Substitutions in a minibinder against a fungal AA1-like domain

Target, an AA1-like domain-containing protein from Sordariomycetes: MRFTSVLTAALFGAAAAAPAAPAAPAPQAETPRIREAVRITDFYARKGPLNGTLDGPVSSVSFKITPVRGNGTVPVSCSATAAEGEKSIRFKPTAYPCEDSSSHWDQYSFEVSRPKPLDVFDITVIHKAGPGFGARGRASVPTYCHAGGADSLVCGQVANVTVGLHR

Starting binder, 79 residues: MTKEELIKLIDEKFEEIGDKLKSIQIELVEGVLDLFGIGYDEENEEAEKIIDAISDAYWEATDLKEDLYVELVDAVRNA

Computed backbone of the complex, before any changes:
């Protein structure tokens, strides 16, 4: 009953921080804001086997996530490795969990897009903590790739990367 | 039933909805992969655009679900 009236006004006034709005104030915008920012560090990817070519399937990725505003924060480790019988990791929409954080309510995961160009990795970081809370953000991680032995490339992060997580 | 018990039931049901939304995303992407004749470990530029659109739809639905969750729990607490 009271819900329905408020919901209707909110739907029409989704950007209802309007100046002299004719309806009763429902000032909240629906679009979520940046909820947190994290830094990606120590990103590495391995590509191989190359089989005589200049590129190969992405066989693994790894990196760490650190909150931008924390002093003395503990990084969260994230990784993915190609499953047995598959040439590479699975790309979006497959999401990989990161290691447990300092709280059972803080769960990070990530998705990987196939690199284009071969040395830039698009990572979507997802932070979910039960129902009613979630944020995500996408960023590009530039790397330098070099021979990694065993017919492979190793691509290491070469720039600072910050990801804003939003709803 | 207490307010706390009802909120726990709401938590459980909204988690189920979230799981279903993810299952739908996966099923739709599997359809795209089949359409283009590729696997999860392969990429096609046209397929990627559609997969991104499905991802966007998934997140829009998830955002709405989470907003409704917050509104519903708030209403129970204020009852």
């Amino acid at each position: 009953m009271r819900f329905t009236s408020v919901l209707t006004a909110a739907l029409f006034g989704a950007a209802a921080a309007a100046p002299a709005a004719p309806a009763a104030p429902a000032p909240q915008a629906e679009t979520p804001r940046i909820r947190e920012a994290v830094r990606i560090t120590d990103f590495y990817a391995r590509k191989g086997p190359l089989n005589g070519t200049l590129d190969g399937p992405v066989s693994s990725v790894s990196f760490k996530i650190t909150p931008v505003r924390g002093n003395g924060t503990v990084p969260v480790s994230c990784s993915a490795t190609a499953a047995e019988g598959e040439k590479s990791i699975r790309f979006k929409p497959t999401a990989y969990p990161c290691e447990d954080s300092s709280s059972h309510w803080d769960q990070y995961s990530f998705e990987v897009s196939r690199p284009k160009p071969l040395d830039v990795f698009d990572i979507t970081v997802i932070h979910k903590a039960g129902p009613g809370f979630g944020a995500r953000g996408r960023a590009s991680v530039p790397t330098y790739c070099h021979a990694g032995g065993a017919d492979s490339l190793v691509c290491g992060q070469v720039a600072n990367v910050t990801v804003g997580l939003h709803r | 039933m207490t307010k706390e018990e009802l909120i726990k039931l709401i938590d459980e049901k909204f988690e189920e909805i979230g799981d279903k939304l993810k299952s739908i995303q996966i099923e739709l992407v599997e359809g795209v992969l089949d359409l283009f004749g590729i696997g999860y470990d392969e990429e096609n530029e046209e397929a990627e655009k559609i997969i991104d659109a499905i991802s966007d739809a998934y997140w829009e639905a998830t955002d709405l679900k989470e907003d409704l969750y917050v509104e519903l729990v708030d209403a129970v607490r204020n009852a």

The site spans target strands and loops, mixing basic residues (K92, R114, K116, R136, R138, R167) with nonpolar ones (P93, I126, P131, F133). The binder meets it with two helices and their connecting loop. All structures and binding effects here are computed estimates that await experimental confirmation. Each round substitutes residues in the incumbent, the best binder so far, and is judged against it.

1. The D63E, E66D variant is predicted to bind less tightly than the starting design. In helix 2, D63 pairs with target R136, while E66 lies against target G132 and F133. The variant has no reliable pose to explain the loss, though with charge conserved, side-chain length may matter.

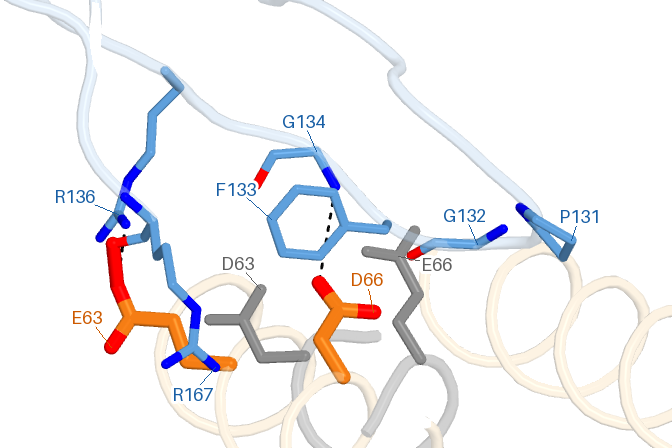
D63E and E66D near target F133, R136 and R167, with old side chains gray, new ones orange and target residues blue. Dashes in these pictures mark polar contacts in a single prediction; the text goes by what most predictions agree on, which may be fewer bonds.

2. With D11N and E43Y, the binder's predicted hold is much stronger, and this variant becomes the incumbent. Loop residue E43 only grazes target R114, whereas tyrosine lies against R114, P115 and K116, plausibly because its ring suits proline and long basic side chains. In helix 1, position 11 loses its faint touch on target P131. The pose also shifts, and neither substitution earns sole credit.

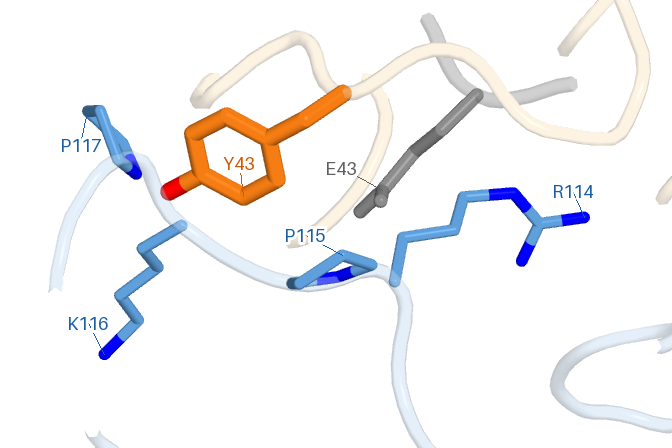
E43Y beside target R114, P115 and K116.

3. V29E with L33I raises the flag of a large predicted affinity loss. In helix 1, position 29 still meets target P93, but now sets a charge against its nonpolar ring, a likely cost. I33 gains packing on target R114 as binder Y43 loses it.

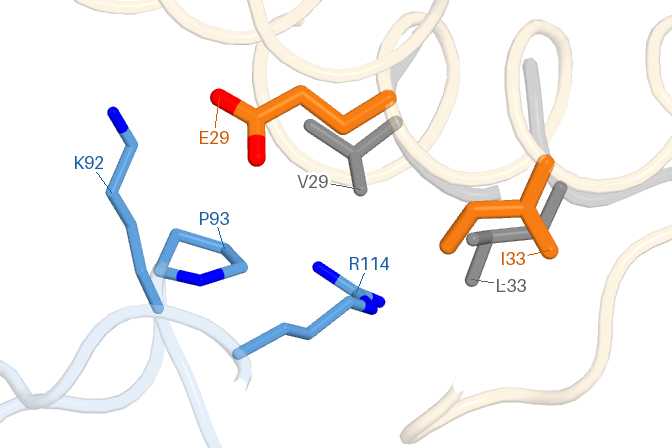
V29E and L33I near target K92, P93 and R114.

4. With Y40W and D63Q, modelled binding weakens. In the loop, tryptophan keeps contact with target P93 but gives up tyrosine's hydrogen bonds to F91, K92 and T94. Neutral Q63 forfeits the salt bridges to target R136 and R167. Either loss could be responsible.

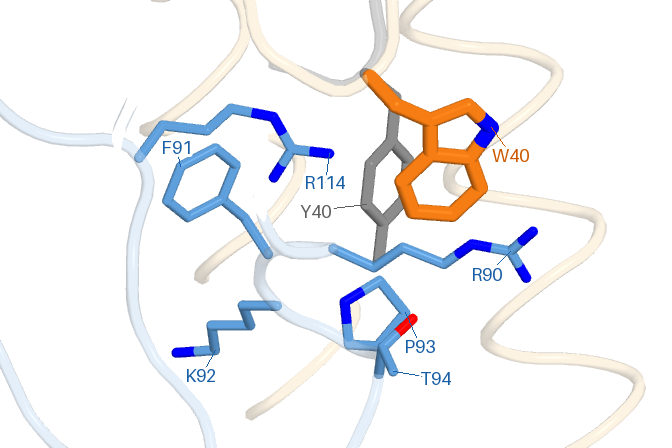
Y40W among target R90, F91, K92, P93 and T94.

5. For E48Q and I51R, both in helix 2, the computed consequence is much worse binding. Position 48 leaves target R114. Arginine at 51 trades packing on target K92 for a hydrogen bond to its backbone. Removing an acid and adding a base probably suits this positive surface poorly.

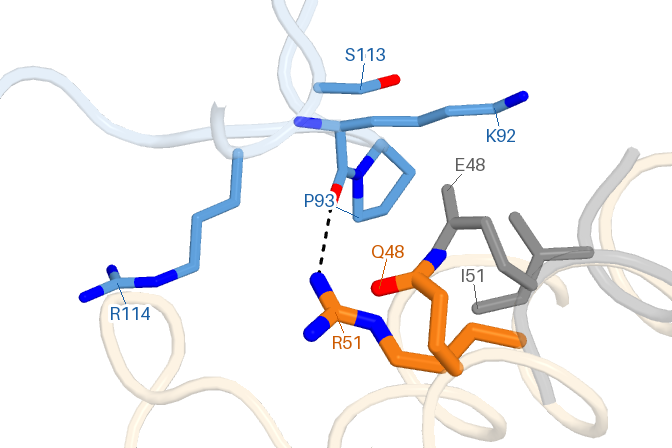
E48Q and I51R near target K92 and R114.

6. For S55D and Y69W, the predicted binding is essentially unchanged, and the incumbent stays. In helix 2, aspartate turns a glancing contact with target K92 into a salt bridge, but sits near the like charge of target E111, so the effects may cancel. Tryptophan rests on target P131 as tyrosine does.

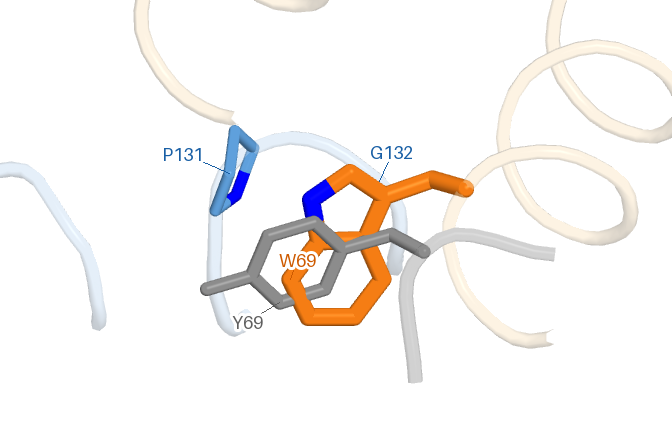
Y69W beside target P131 and G132.

7. The V29I, D41F variant is expected to bind less tightly than the incumbent. Isoleucine stays on target P93, and phenylalanine in the loop adds target S88 to the existing F91 contact. The pose shifts, however, separating binder I51 from target K92 and breaking binder Y40's hydrogen bond to target T94. The extra bulk may disturb the fit.

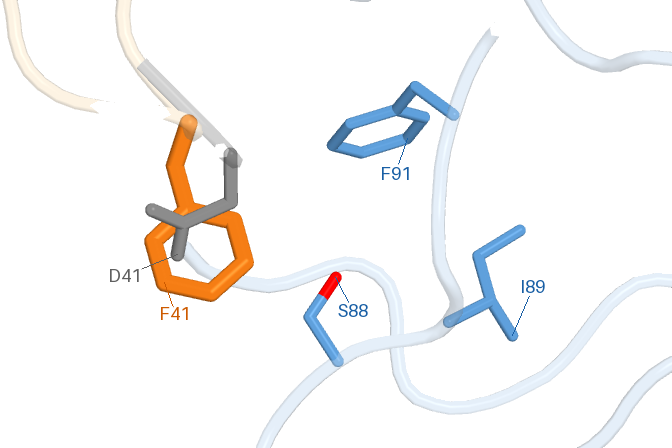
D41F near target S88, I89 and F91.

8. In the I26N, D67W variant, the modelled hold is much weaker. Position 26 in helix 1 only brushes target P93 either way. Tryptophan at 67 in helix 2 finds no lasting partner, and both positions 67 and 63 lose their salt bridges to target R167, a plausible cause.

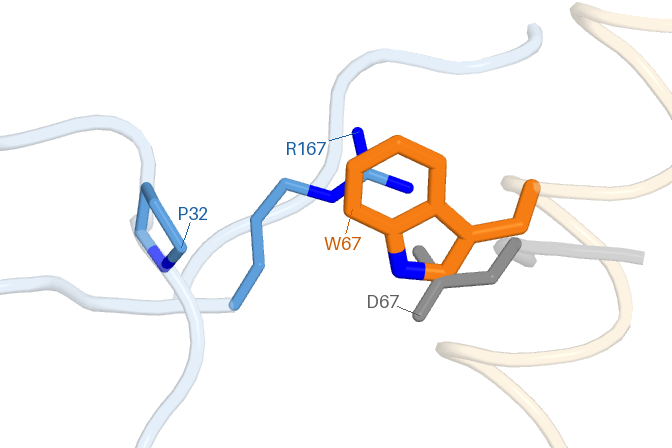
D67W near target P32 and R167.

9. E48A with D63E brings a large predicted drop in affinity. Alanine no longer reaches target R114. E63 keeps the salt bridge to target R136 but loses both the salt bridge and the backbone hydrogen bond to R167. Charge alone seems insufficient at 63, although the loss at 48 confounds the comparison.

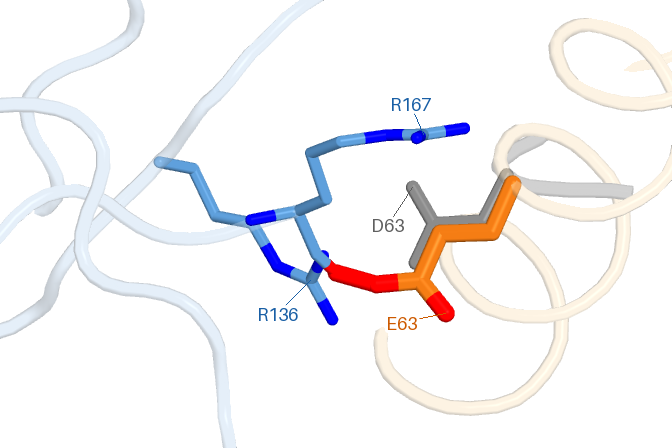
D63E beside target R136 and R167.

10. With Y43R and S55K, computed binding weakens sharply. Y43 lies along target R114, P115 and K116, and S55 is near target K92. No dependable pose emerges, so repulsion between these basic residues and the new positive charges is only an inference.

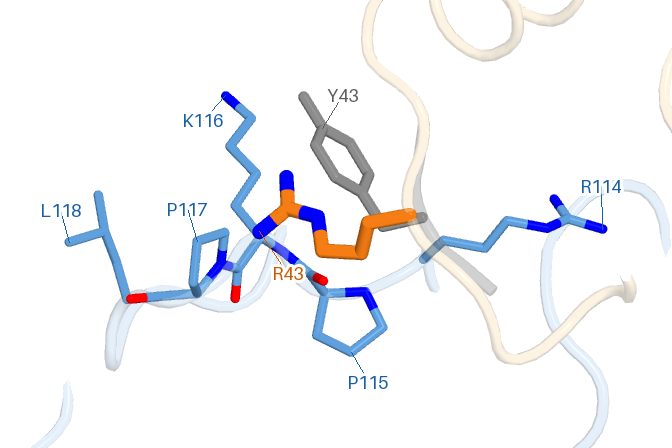
Y43R near target R114, P115 and K116, with the variant laid onto the earlier design's pose.

11. For D67N and Y69K, the expected consequence is far worse binding. Asparagine, similar in size to aspartate but neutral, loses the salt bridge to target R167, and lysine abandons target P131. As in round 8, the result suggests that position 67 needs its charge, though neither round isolates it.

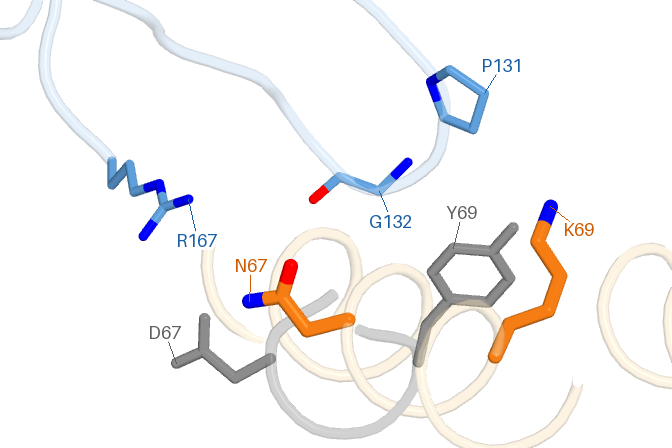
D67N and Y69K near target P131, G132 and R167.

12. For Q25E and K65L, the prediction is improved binding, and this variant becomes the incumbent. In helix 2, leucine settles against target G132, where lysine has no stable contact. In helix 1, E25 stays on target P93 despite the nearby like charge of target E111. The pose shifts: binder N11 and F14 reach target P131 and binder E15 pairs with target K128, while binder Y40 releases target F91 and T94. The added nonpolar packing may explain the gain, but the substitutions are not tested separately.

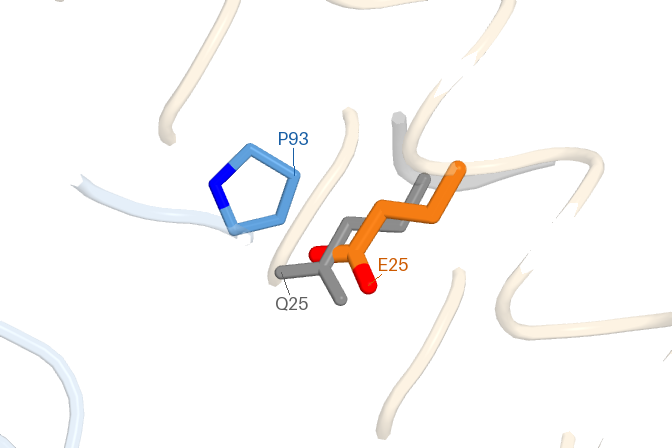
Q25E beside target P93.

13. The E15W, Y69L variant is predicted to bind less tightly than the new incumbent. Tryptophan in helix 1 keeps contact with target P131 but cannot replace the salt bridge to K128. Leucine loses tyrosine's packing on target P131 and F133, suggesting that a ring serves position 69 better.

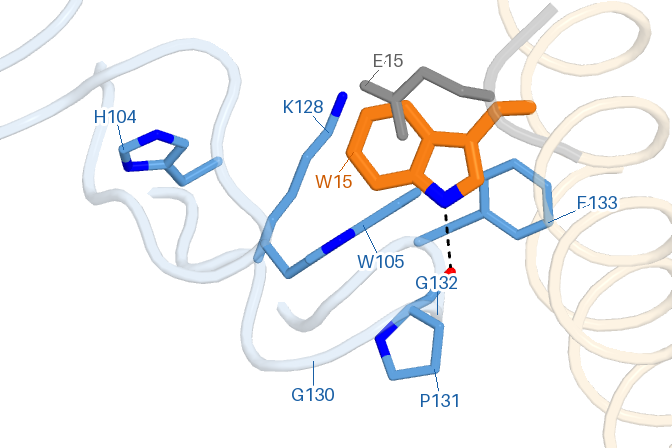
E15W near target K128, P131 and G132.

14. With D19Q and L21E, the predicted hold is about the same, and the incumbent stays. Neither helix 1 position touches the target consistently, before or after, which probably explains the tolerance.

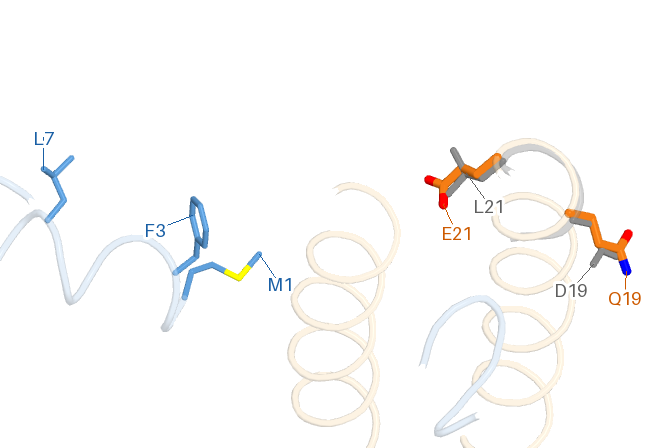
D19Q and L21E, drawn with target M1, F3 and L7.

15. W59E with T62V signals a large predicted affinity loss. In helix 2, tryptophan covers target I126 and R136. Glutamate gains salt bridges to target K92 and R136 but leaves I126, while position 62 stays on target F133. Binder F14 and E15 also slip off target P131. Ion pairs appear to be poor compensation for the broad aromatic surface.

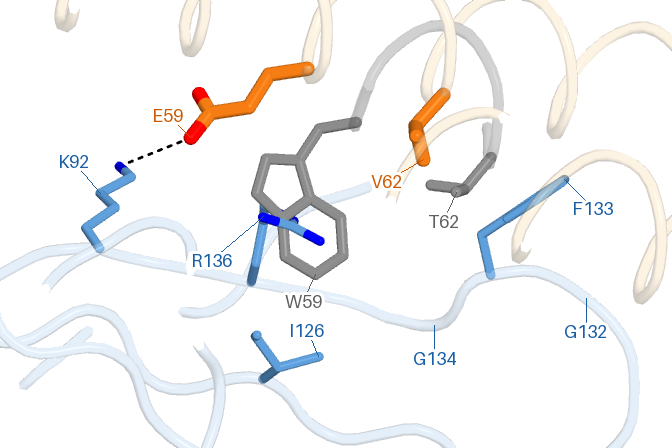
W59E and T62V near target K92, I126, F133 and R136.

16. With E25Q and Y43E, modelled binding weakens. Both restore starting residues. Q25 stays on target P93 and removes the like-charge approach to target E111, while E43 keeps target K116 but loses R114. Together with round 2, this points toward the tyrosine's value without isolating it.

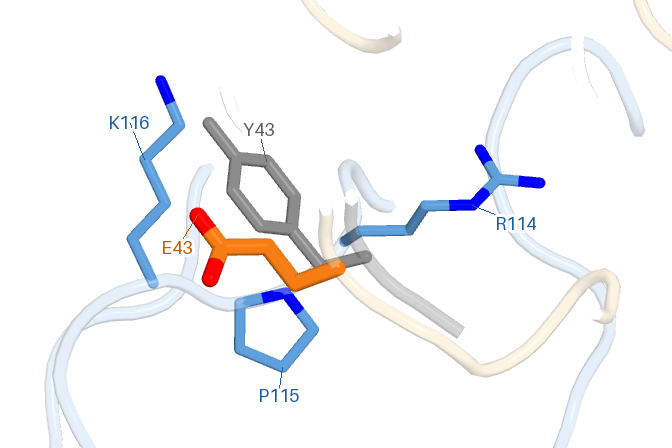
Y43E beside target R114, P115 and K116.

The best design comes from round 12 and carries D11N, Q25E, E43Y and K65L. It is predicted to bind far better than the start, with a confidently modelled interface.

Final binder: MTKEELIKLINEKFEEIGDKLKSIEIELVEGVLDLFGIGYDEYNEEAEKIIDAISDAYWEATDLLEDLYVELVDAVRNA

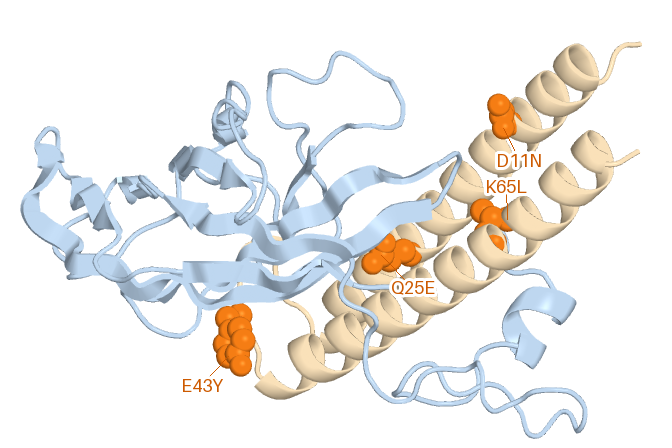
The final complex, with the target pale blue, the binder pale orange and side chains that differ from the start as orange spheres.

Since substitutions come in pairs, the lessons for single positions are inferences. The predictions favor acids facing the target's basic residues: binder D63 at R136, D67 at R167, E66 at R35 and R167, D52 at K92 and R138, E15 at K128, and E48 against R114. Binder K22 supplies the opposite charge for target E111.

They also favor aromatic side chains on the exposed packing surfaces: binder Y43 along target R114 and K116, W59 over I126 and R136, Y69 on P131 and F133, and Y40 by S88 and R90. Smaller nonpolar residues fit at binder V29, on target P93, and L65, on target G132.

The models argue against new positive charges at binder positions 43, 51 and 55, removing the acids at 48, 63 and 67, lengthening D63, and trading the packing of V29 or W59 for a charge.